The target is a DUF4325 domain-containing protein from Methylobacteriaceae.

Target sequence: MVIRIIDIVPGADTGTQGNIVYLCLKKLLETNHVVIVSFEDIETATSSFVNAAFVQLLDVLSFLEFKDRIKVTKSGKQINDMIKTRMLQESSKIAA

Starting nanobody, numbered sequentially along its chain: EVQLVESGGGLVQAGGSLRLSCVASGIILGPGGTAWYRQPPGNERDWVATIFRTLEFSADSVKGRFTVSRDNAKNTLYLQMNSLEPEDTATYYCWDNGNKIWGQGTLVTVSS

The predicted pose of the binder on its target:
């Protein structure tokens, strides 16, 4: 299953946009083992968006399940770095 | 001419129900997400509910009370609002993400 974020929301700029994407991903994961999320036509993402859309998925997936089931495509360096940093930071909090 | 026109708003007592309609002309609603937003008096516009493809999802504050749906034959987006509360008082706006267009809004007032 492939979705483009730009088809659901106007951009990757706000927590509300991220929450809409999160709710969409959560539903898609019920019927799809892998969901491919495309950042086509989106140059940057805020931490608020990434926290809401992806970090929030750790409430219902382990970090290993997230890596297996969510695949990000057509994303630039800033977006990739933001997702990596936020997901790693949140996944490591279990050890504290 | 391209526009979204909301209707069905009005004054309703708490506990009541309303059905809002948003009719599109000059465009076809979708294939991207189509949504309802609301702006309470003196506040920012808040997301209410979205339909994307066959998926329907809504904000926690309205989950279980509001249902979004779309009739493609009529090019119309609906919002069924049940168990209305005074906090639901707002101007409700239709949004089509594919065409990046807002409606003009319809006022819903819920009295206690």
């Amino acid at each position: 299953m492939v979705i483009r974020i730009i088809d659901i929301v106007p951009g990757a700029d706000t927590g509300t946009q991220g929450n809409i994407v999160y709710l969409c991903l959560k539903k898609l994961l019920e019927t799809n083992h892998v969901v491919i999320v495309s950042f086509e036509d989106i140059e940057t993402a805020t931490s608020s968006f990434v926290n809401a859309a992806f970090v929030q998925l750790l409430d219902v997936l382990s970090f290993l399940e997230f890596k297996d089931r969510i695949k990000v495509t057509k994303s630039g360096k800033q977006i990739n770095d933001m997702i990596k940093t936020r997901m790693l930071q949140e996944s490591s909090k279990i050890a504290a | 001419e391209v526009q979204l026109v909301e209707s069905g708003g009005g004054l309703v007592q708490a506990g009541g129900s309303l059905r809002l309609s948003c009719v599109a002309s000059g465009i076809i609603l979708g294939p991207g997400g189509t949504a309802w937003y609301r702006q309470p008096p003196g506040n920012e516009r808040d997301w209410v509910a979205t339909i994307f493809r066959t998926l329907e999802f809504s904000a926690d504050s309205v989950k279980g009370r509001f249902t979004v749906s779309r009739d493609n034959a009529k090019n119309t987006l609906y919002l069924q609002m049940n168990s209305l509360e005074p906090e639901d008082t707002a101007t409700y706006y239709c949004w089509d993400n594919g065409n990046k267009i807002w409606g003009q809004g319809t006022l819903v007032t819920v009295s206690s």

All structures here are computed models, and the binding outcomes drawn from them are predictions rather than measurements.

What happens when the nanobody changes G to K at position 32 in CDR1 and R to N at position 53 in CDR2? Computed binding goes down sharply. K32 rests against target D7 but brings a positive charge near target R4, while N53 loses arginine's hydrogen bond to the backbone of target V2. Either could be costly, and the starting nanobody remains the working design.

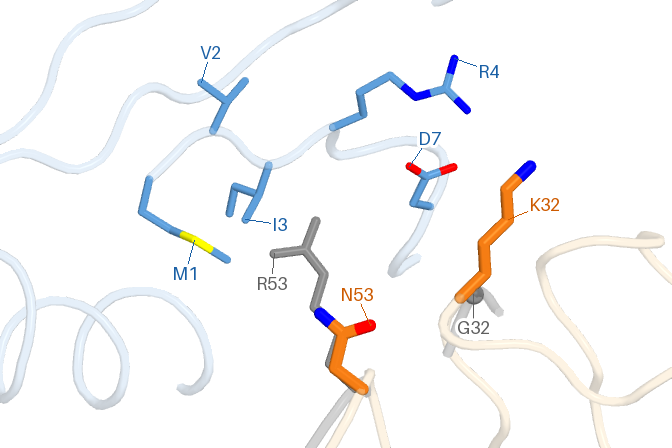
G to K at position 32 and R to N at position 53, with old side chains gray, new ones orange, and target residues including V2, R4 and D7 blue. Each close-up shows one of several predicted models, with close polar atoms joined by dashes; the description keeps to bonds found in a majority of the models.

What does K to R at position 100 in CDR3 do? This mutant is more likely to bind, by the model, and becomes the working design. Lysine only grazes target I6, V9 and P10, whereas arginine lies against P10 and hydrogen-bonds to its backbone. The charge is unchanged, so the gain probably reflects arginine's longer reach and flat, donor-rich tip.

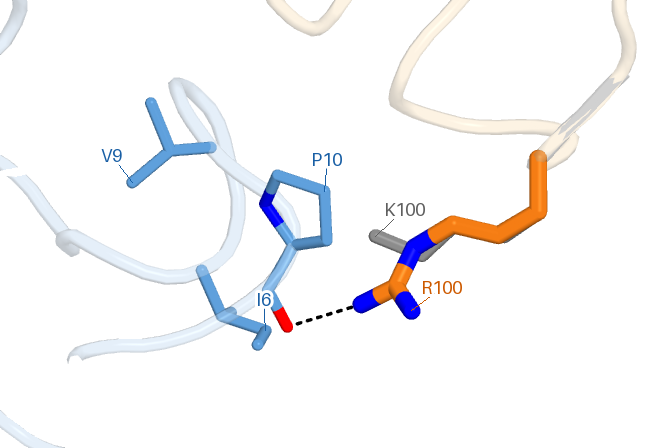
K to R at position 100, beside target I6, V9 and P10.

How does F to R at position 57 in CDR2 fare with R to I at position 100? Computed binding falls steeply, and the mutant cannot be placed reliably. F57 had covered target I20, L23, C24 and K27, a largely nonpolar helical face that may resist a buried charge. Isoleucine also cannot supply R100's hydrogen bond.

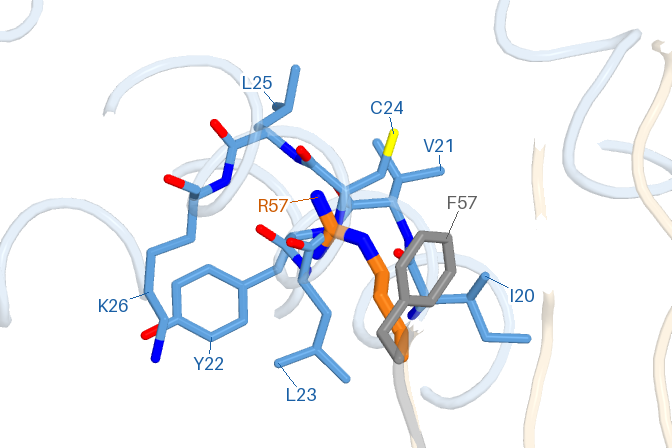
F to R at position 57, overlaid on the earlier pose near target I20, L23 and C24.

What follows from E to Q at position 56 in CDR2 and N to Y at position 97 in CDR3? By the model, binding is far less likely. Residue 56 skims target K27 either way. Y97 lies along target D7 to P10 and bonds to the I8 backbone, but gives up asparagine's bonds to the I6 and D7 backbones. Binder F52, F57 and W95 also lose contacts, although F52 gains target I3, suggesting that the ring shifts the interface.

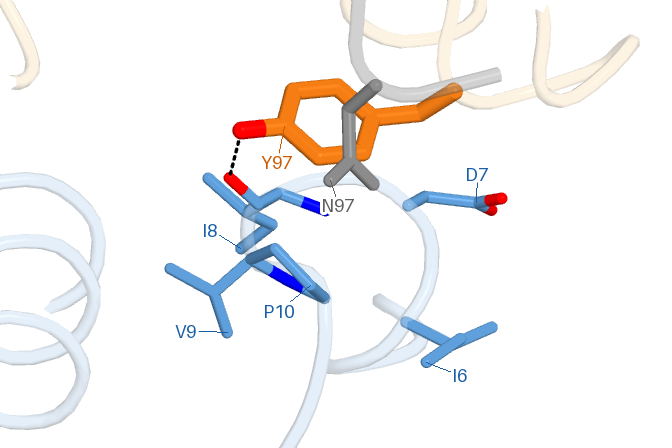
N to Y at position 97, beside target I6 to P10.

What about L to G at position 55 and E to W at position 56, both in CDR2? Computed binding drops a long way, with no dependable pose to inspect. Glycine removes the side chain that leaned on target K27 and L28 and may loosen the loop, though the tryptophan could also contribute.

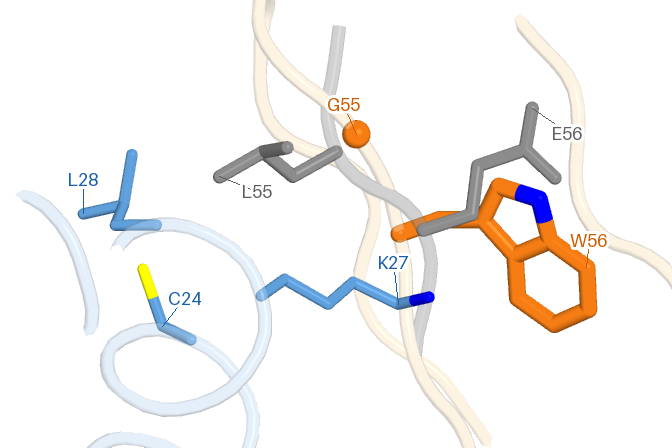
L to G at position 55 and E to W at position 56, overlaid on the earlier pose near target K27 and L28.

How do G to D at position 33 in CDR1 and N to L at position 97 turn out? The mutant is much less likely to bind, by the model, and its placement is uncertain. Leucine cannot make asparagine's side-chain hydrogen bonds. G33 had paired backbone to backbone with target D7, so aspartate there might meet a like charge.

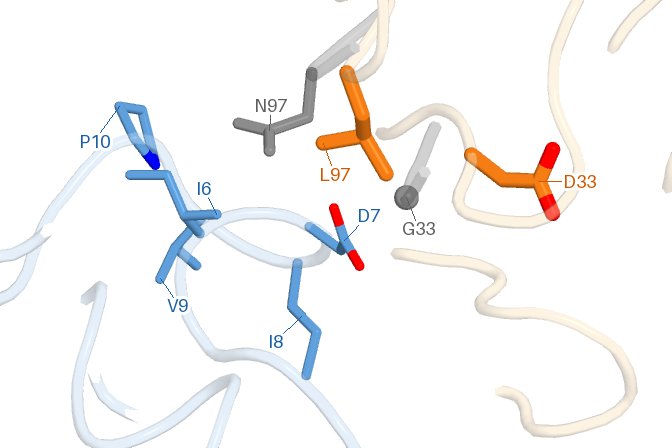
G to D at position 33 and N to L at position 97, overlaid on the earlier pose near target I6 to P10.

What if L to W at position 55 accompanies N to M at position 97? Computed binding goes far down, and no trustworthy arrangement emerges. Methionine lacks the amide that held the backbone of target I6 and D7, a plausible cause that cannot be separated from the added bulk at position 55.

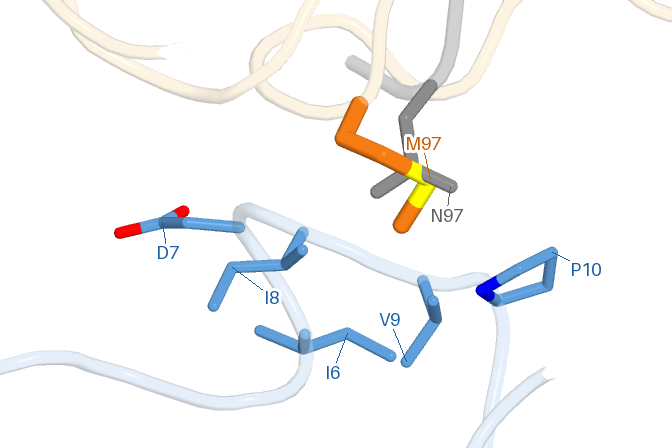
N to M at position 97, with target I6 to P10.

What comes of F to I at both positions 52 and 57 in CDR2? Binding becomes less likely, by the model. I52 keeps target D7 and I8 but loses C24, while I57 keeps target I20, L23 and C24 but loses K27. Binder W95 and N97 also lose their packing against target P10 and I8, respectively. The short, branched side chains may fit this surface less well.

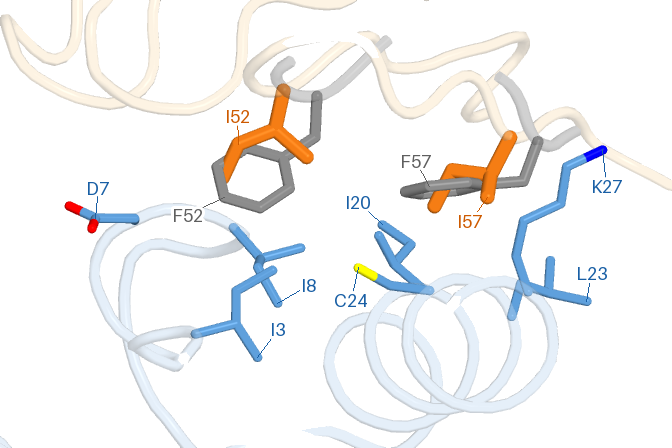
F to I at positions 52 and 57, near target I8, I20, C24 and K27.

How does F to W at position 52 combine with S to Y at position 58, also in CDR2? Computed binding declines heavily. W52 keeps target I8 but trades D7 and C24 for M1, I3 and L28, and binder F57 leaves target I20. Residue 58 hardly meets target L23 in either form. The larger ring at position 52 may need a different seat.

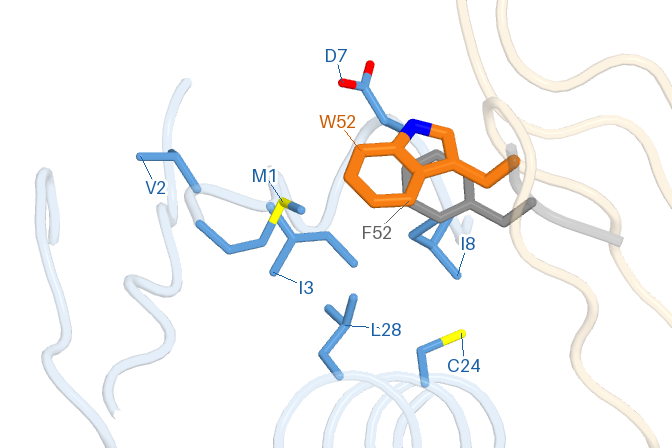
F to W at position 52, near target M1, I3, I8 and L28.

What results from G to P at position 32 and L to W at position 55? The model makes this mutant far less likely to bind. W55 retains target K27 and L28, P32 meets target D7, and binder R100 gains a salt bridge to target D41. However, G33 and N97 lose hydrogen bonds to the target backbone at D7 and I6, respectively, and F57 leaves target I20. These losses apparently outweigh the gains.

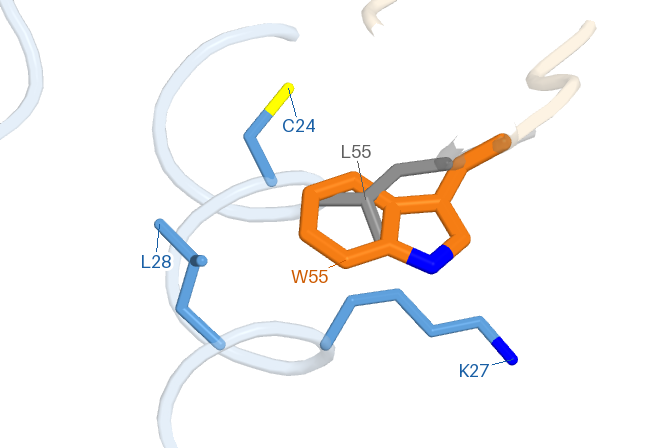
L to W at position 55, beside target C24, K27 and L28.

What does S to Y at position 58 do alone? Computed binding goes down. Tyrosine, like serine, only brushes target L23, while neighboring F57 loses target I20. The effect seems indirect, and the contacts do not fully explain it.

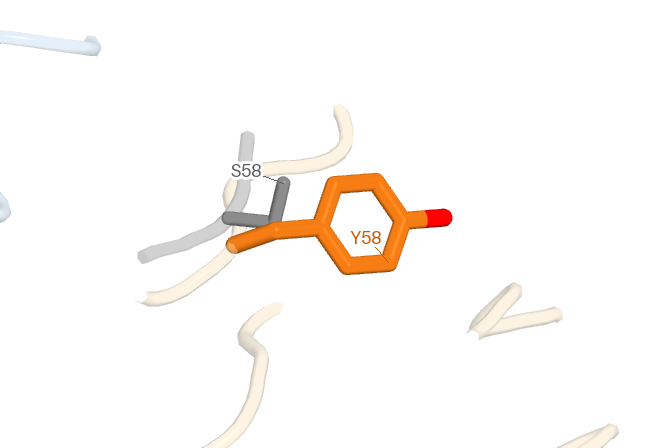
S to Y at position 58, with no target residue close enough to draw.

Where do E to W at position 56 and F to Q at position 57 lead? Binding is much less likely, by the model, and the pose is unresolved. E56 had little contact to lose, so placing polar glutamine against the target's nonpolar helix is a reasonable suspect, though neither mutation is isolated.

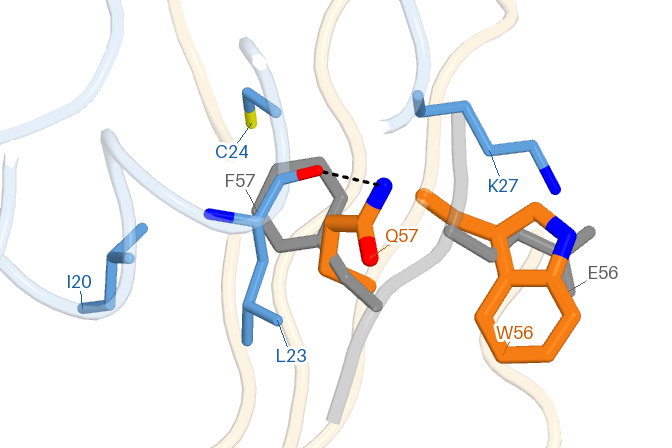
E to W at position 56 and F to Q at position 57, with target I20, L23, C24 and K27.

What about G to L at position 33 with N to Y at position 97? Computed binding plunges, leaving no credible pose. Both original residues hydrogen-bond to the backbone around target D7, and larger side chains may prevent that close approach.

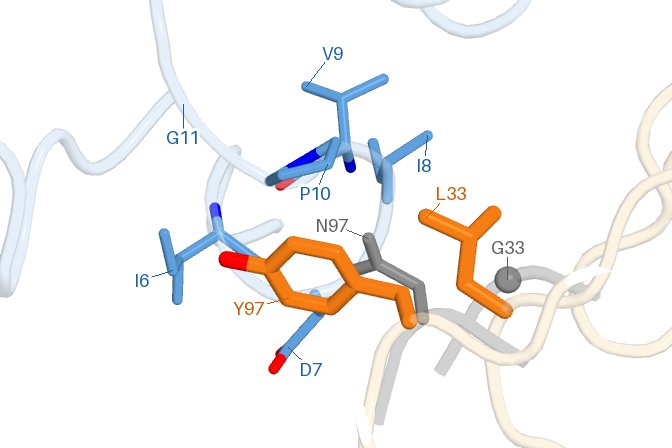
G to L at position 33 and N to Y at position 97, overlaid on the earlier pose near target I6 to G11.

How does the nanobody respond to R to P at position 53 and R to S at position 100? By the model, it is far less likely to bind and has no well-defined placement. R53 only grazes target M1 to I3 in the working design, but proline could distort CDR2. Serine is probably too short to reach target P10 as arginine did.

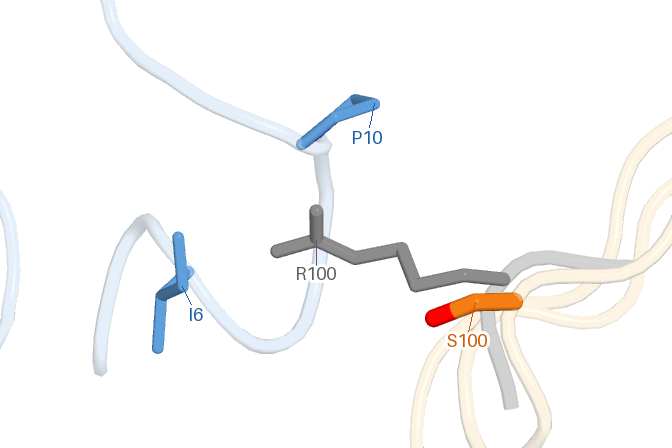
R to S at position 100, overlaid on the earlier pose near target I6 and P10.

What happens when F to M at position 57 joins S to Y at position 58? Computed binding goes up, and both mutations enter the working design. M57 keeps target L23 and C24 while dropping I20 and K27, Y58 stays peripheral, and the backbone of binder E56 gains a hydrogen bond to target K27. Since Y58 alone was unfavorable, methionine makes the difference in this background, perhaps because its flexibility lets CDR2 settle against the helix.

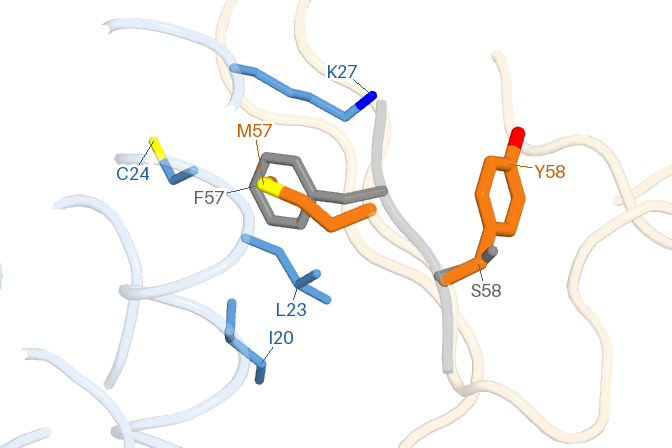
F to M at position 57 and S to Y at position 58, near target I20, L23, C24 and K27.

What follows from M to W at position 57 and W to V at position 95 in CDR3? Computed binding sinks markedly. W57 adds contact with target I8 and a bond to the I20 backbone, but V95 no longer reaches target P10. The E56 hydrogen bond disappears, and binder W47 and F52 lose target T16 and I8, respectively. Crowding at one site and a gap at the other may both matter.

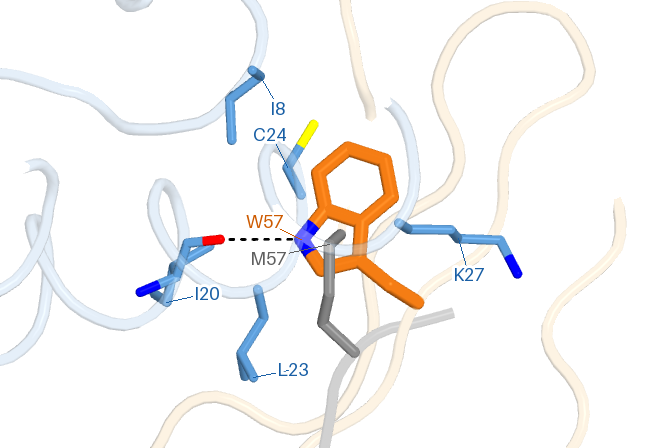
M to W at position 57, beside target I8, I20, L23 and C24.

How do G to S at position 33 and N to H at position 99 in CDR3 fare? The mutant is more likely to bind, by the model, and becomes the working design. S33 preserves the backbone pairing with target D7, adding both packing against target I8 and a hydrogen bond to its backbone. Binder N97 gives up its packing on target I8 and a bond to the V9 backbone. Residue 99 makes no lasting contact in either form, so the small, polar serine is the likelier contributor, though it is not tested alone.

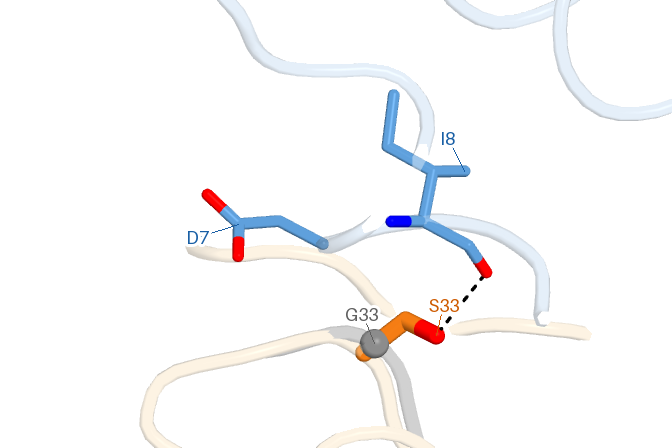
G to S at position 33, beside target D7 and I8.

What does G to T at position 32 do? Computed binding stays about level, so the working design keeps glycine. Threonine rests against target D7, which glycine only skims, but the extra contact brings no evident benefit.

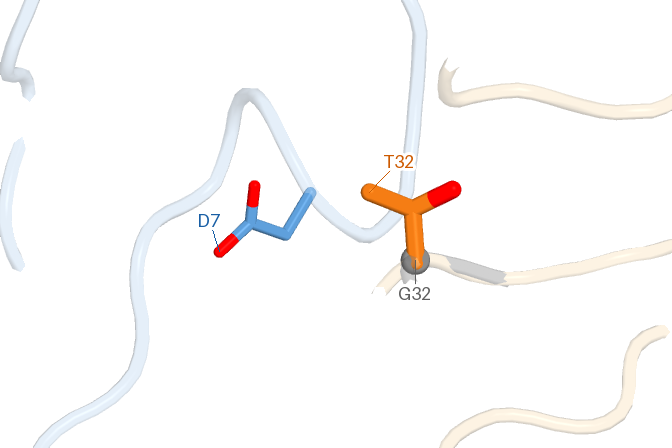
G to T at position 32, beside target D7.

The best design overall carries G to S at position 33, F to M at position 57, S to Y at position 58, N to H at position 99 and K to R at position 100. By the model, it is far more likely to bind than the starting nanobody, and its interface is predicted with confidence.

Final sequence: EVQLVESGGGLVQAGGSLRLSCVASGIILGPGSTAWYRQPPGNERDWVATIFRTLEMYADSVKGRFTVSRDNAKNTLYLQMNSLEPEDTATYYCWDNGHRIWGQGTLVTVSS

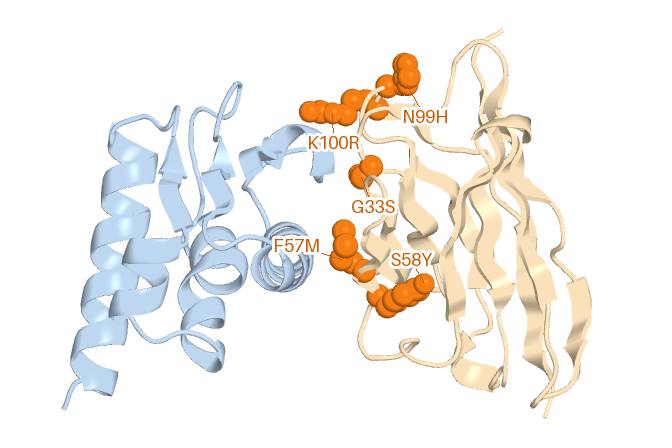
The whole final complex, with the target pale blue, the binder pale orange and side chains that differ from the start as orange spheres.

The predictions favor a binder that hydrogen-bonds to the target backbone from I6 to P10, using a small residue such as serine at position 33, asparagine at 97 and arginine at 100. They also favor aromatic packing alongside, with binder F52 on target D7 and I8 and binder W95 on target P10.

Along the target helix from T16 to L28, the preferred binder surface is mostly nonpolar: framework W47, then T50, L55 and a flexible M57 paired with Y58. The E56 backbone adds a hydrogen bond to target K27.

The predictions argue against bulky or charged residues at position 33, replacements for N97, polar residues at 57, tryptophan at 52, 55, 56 or 57, and proline at 32 or 53. These warnings come from double mutants, so individual blame is uncertain. Across the series, modeled binding tends to suffer when new contacts come at the expense of the hydrogen bonds to target I6 and D7.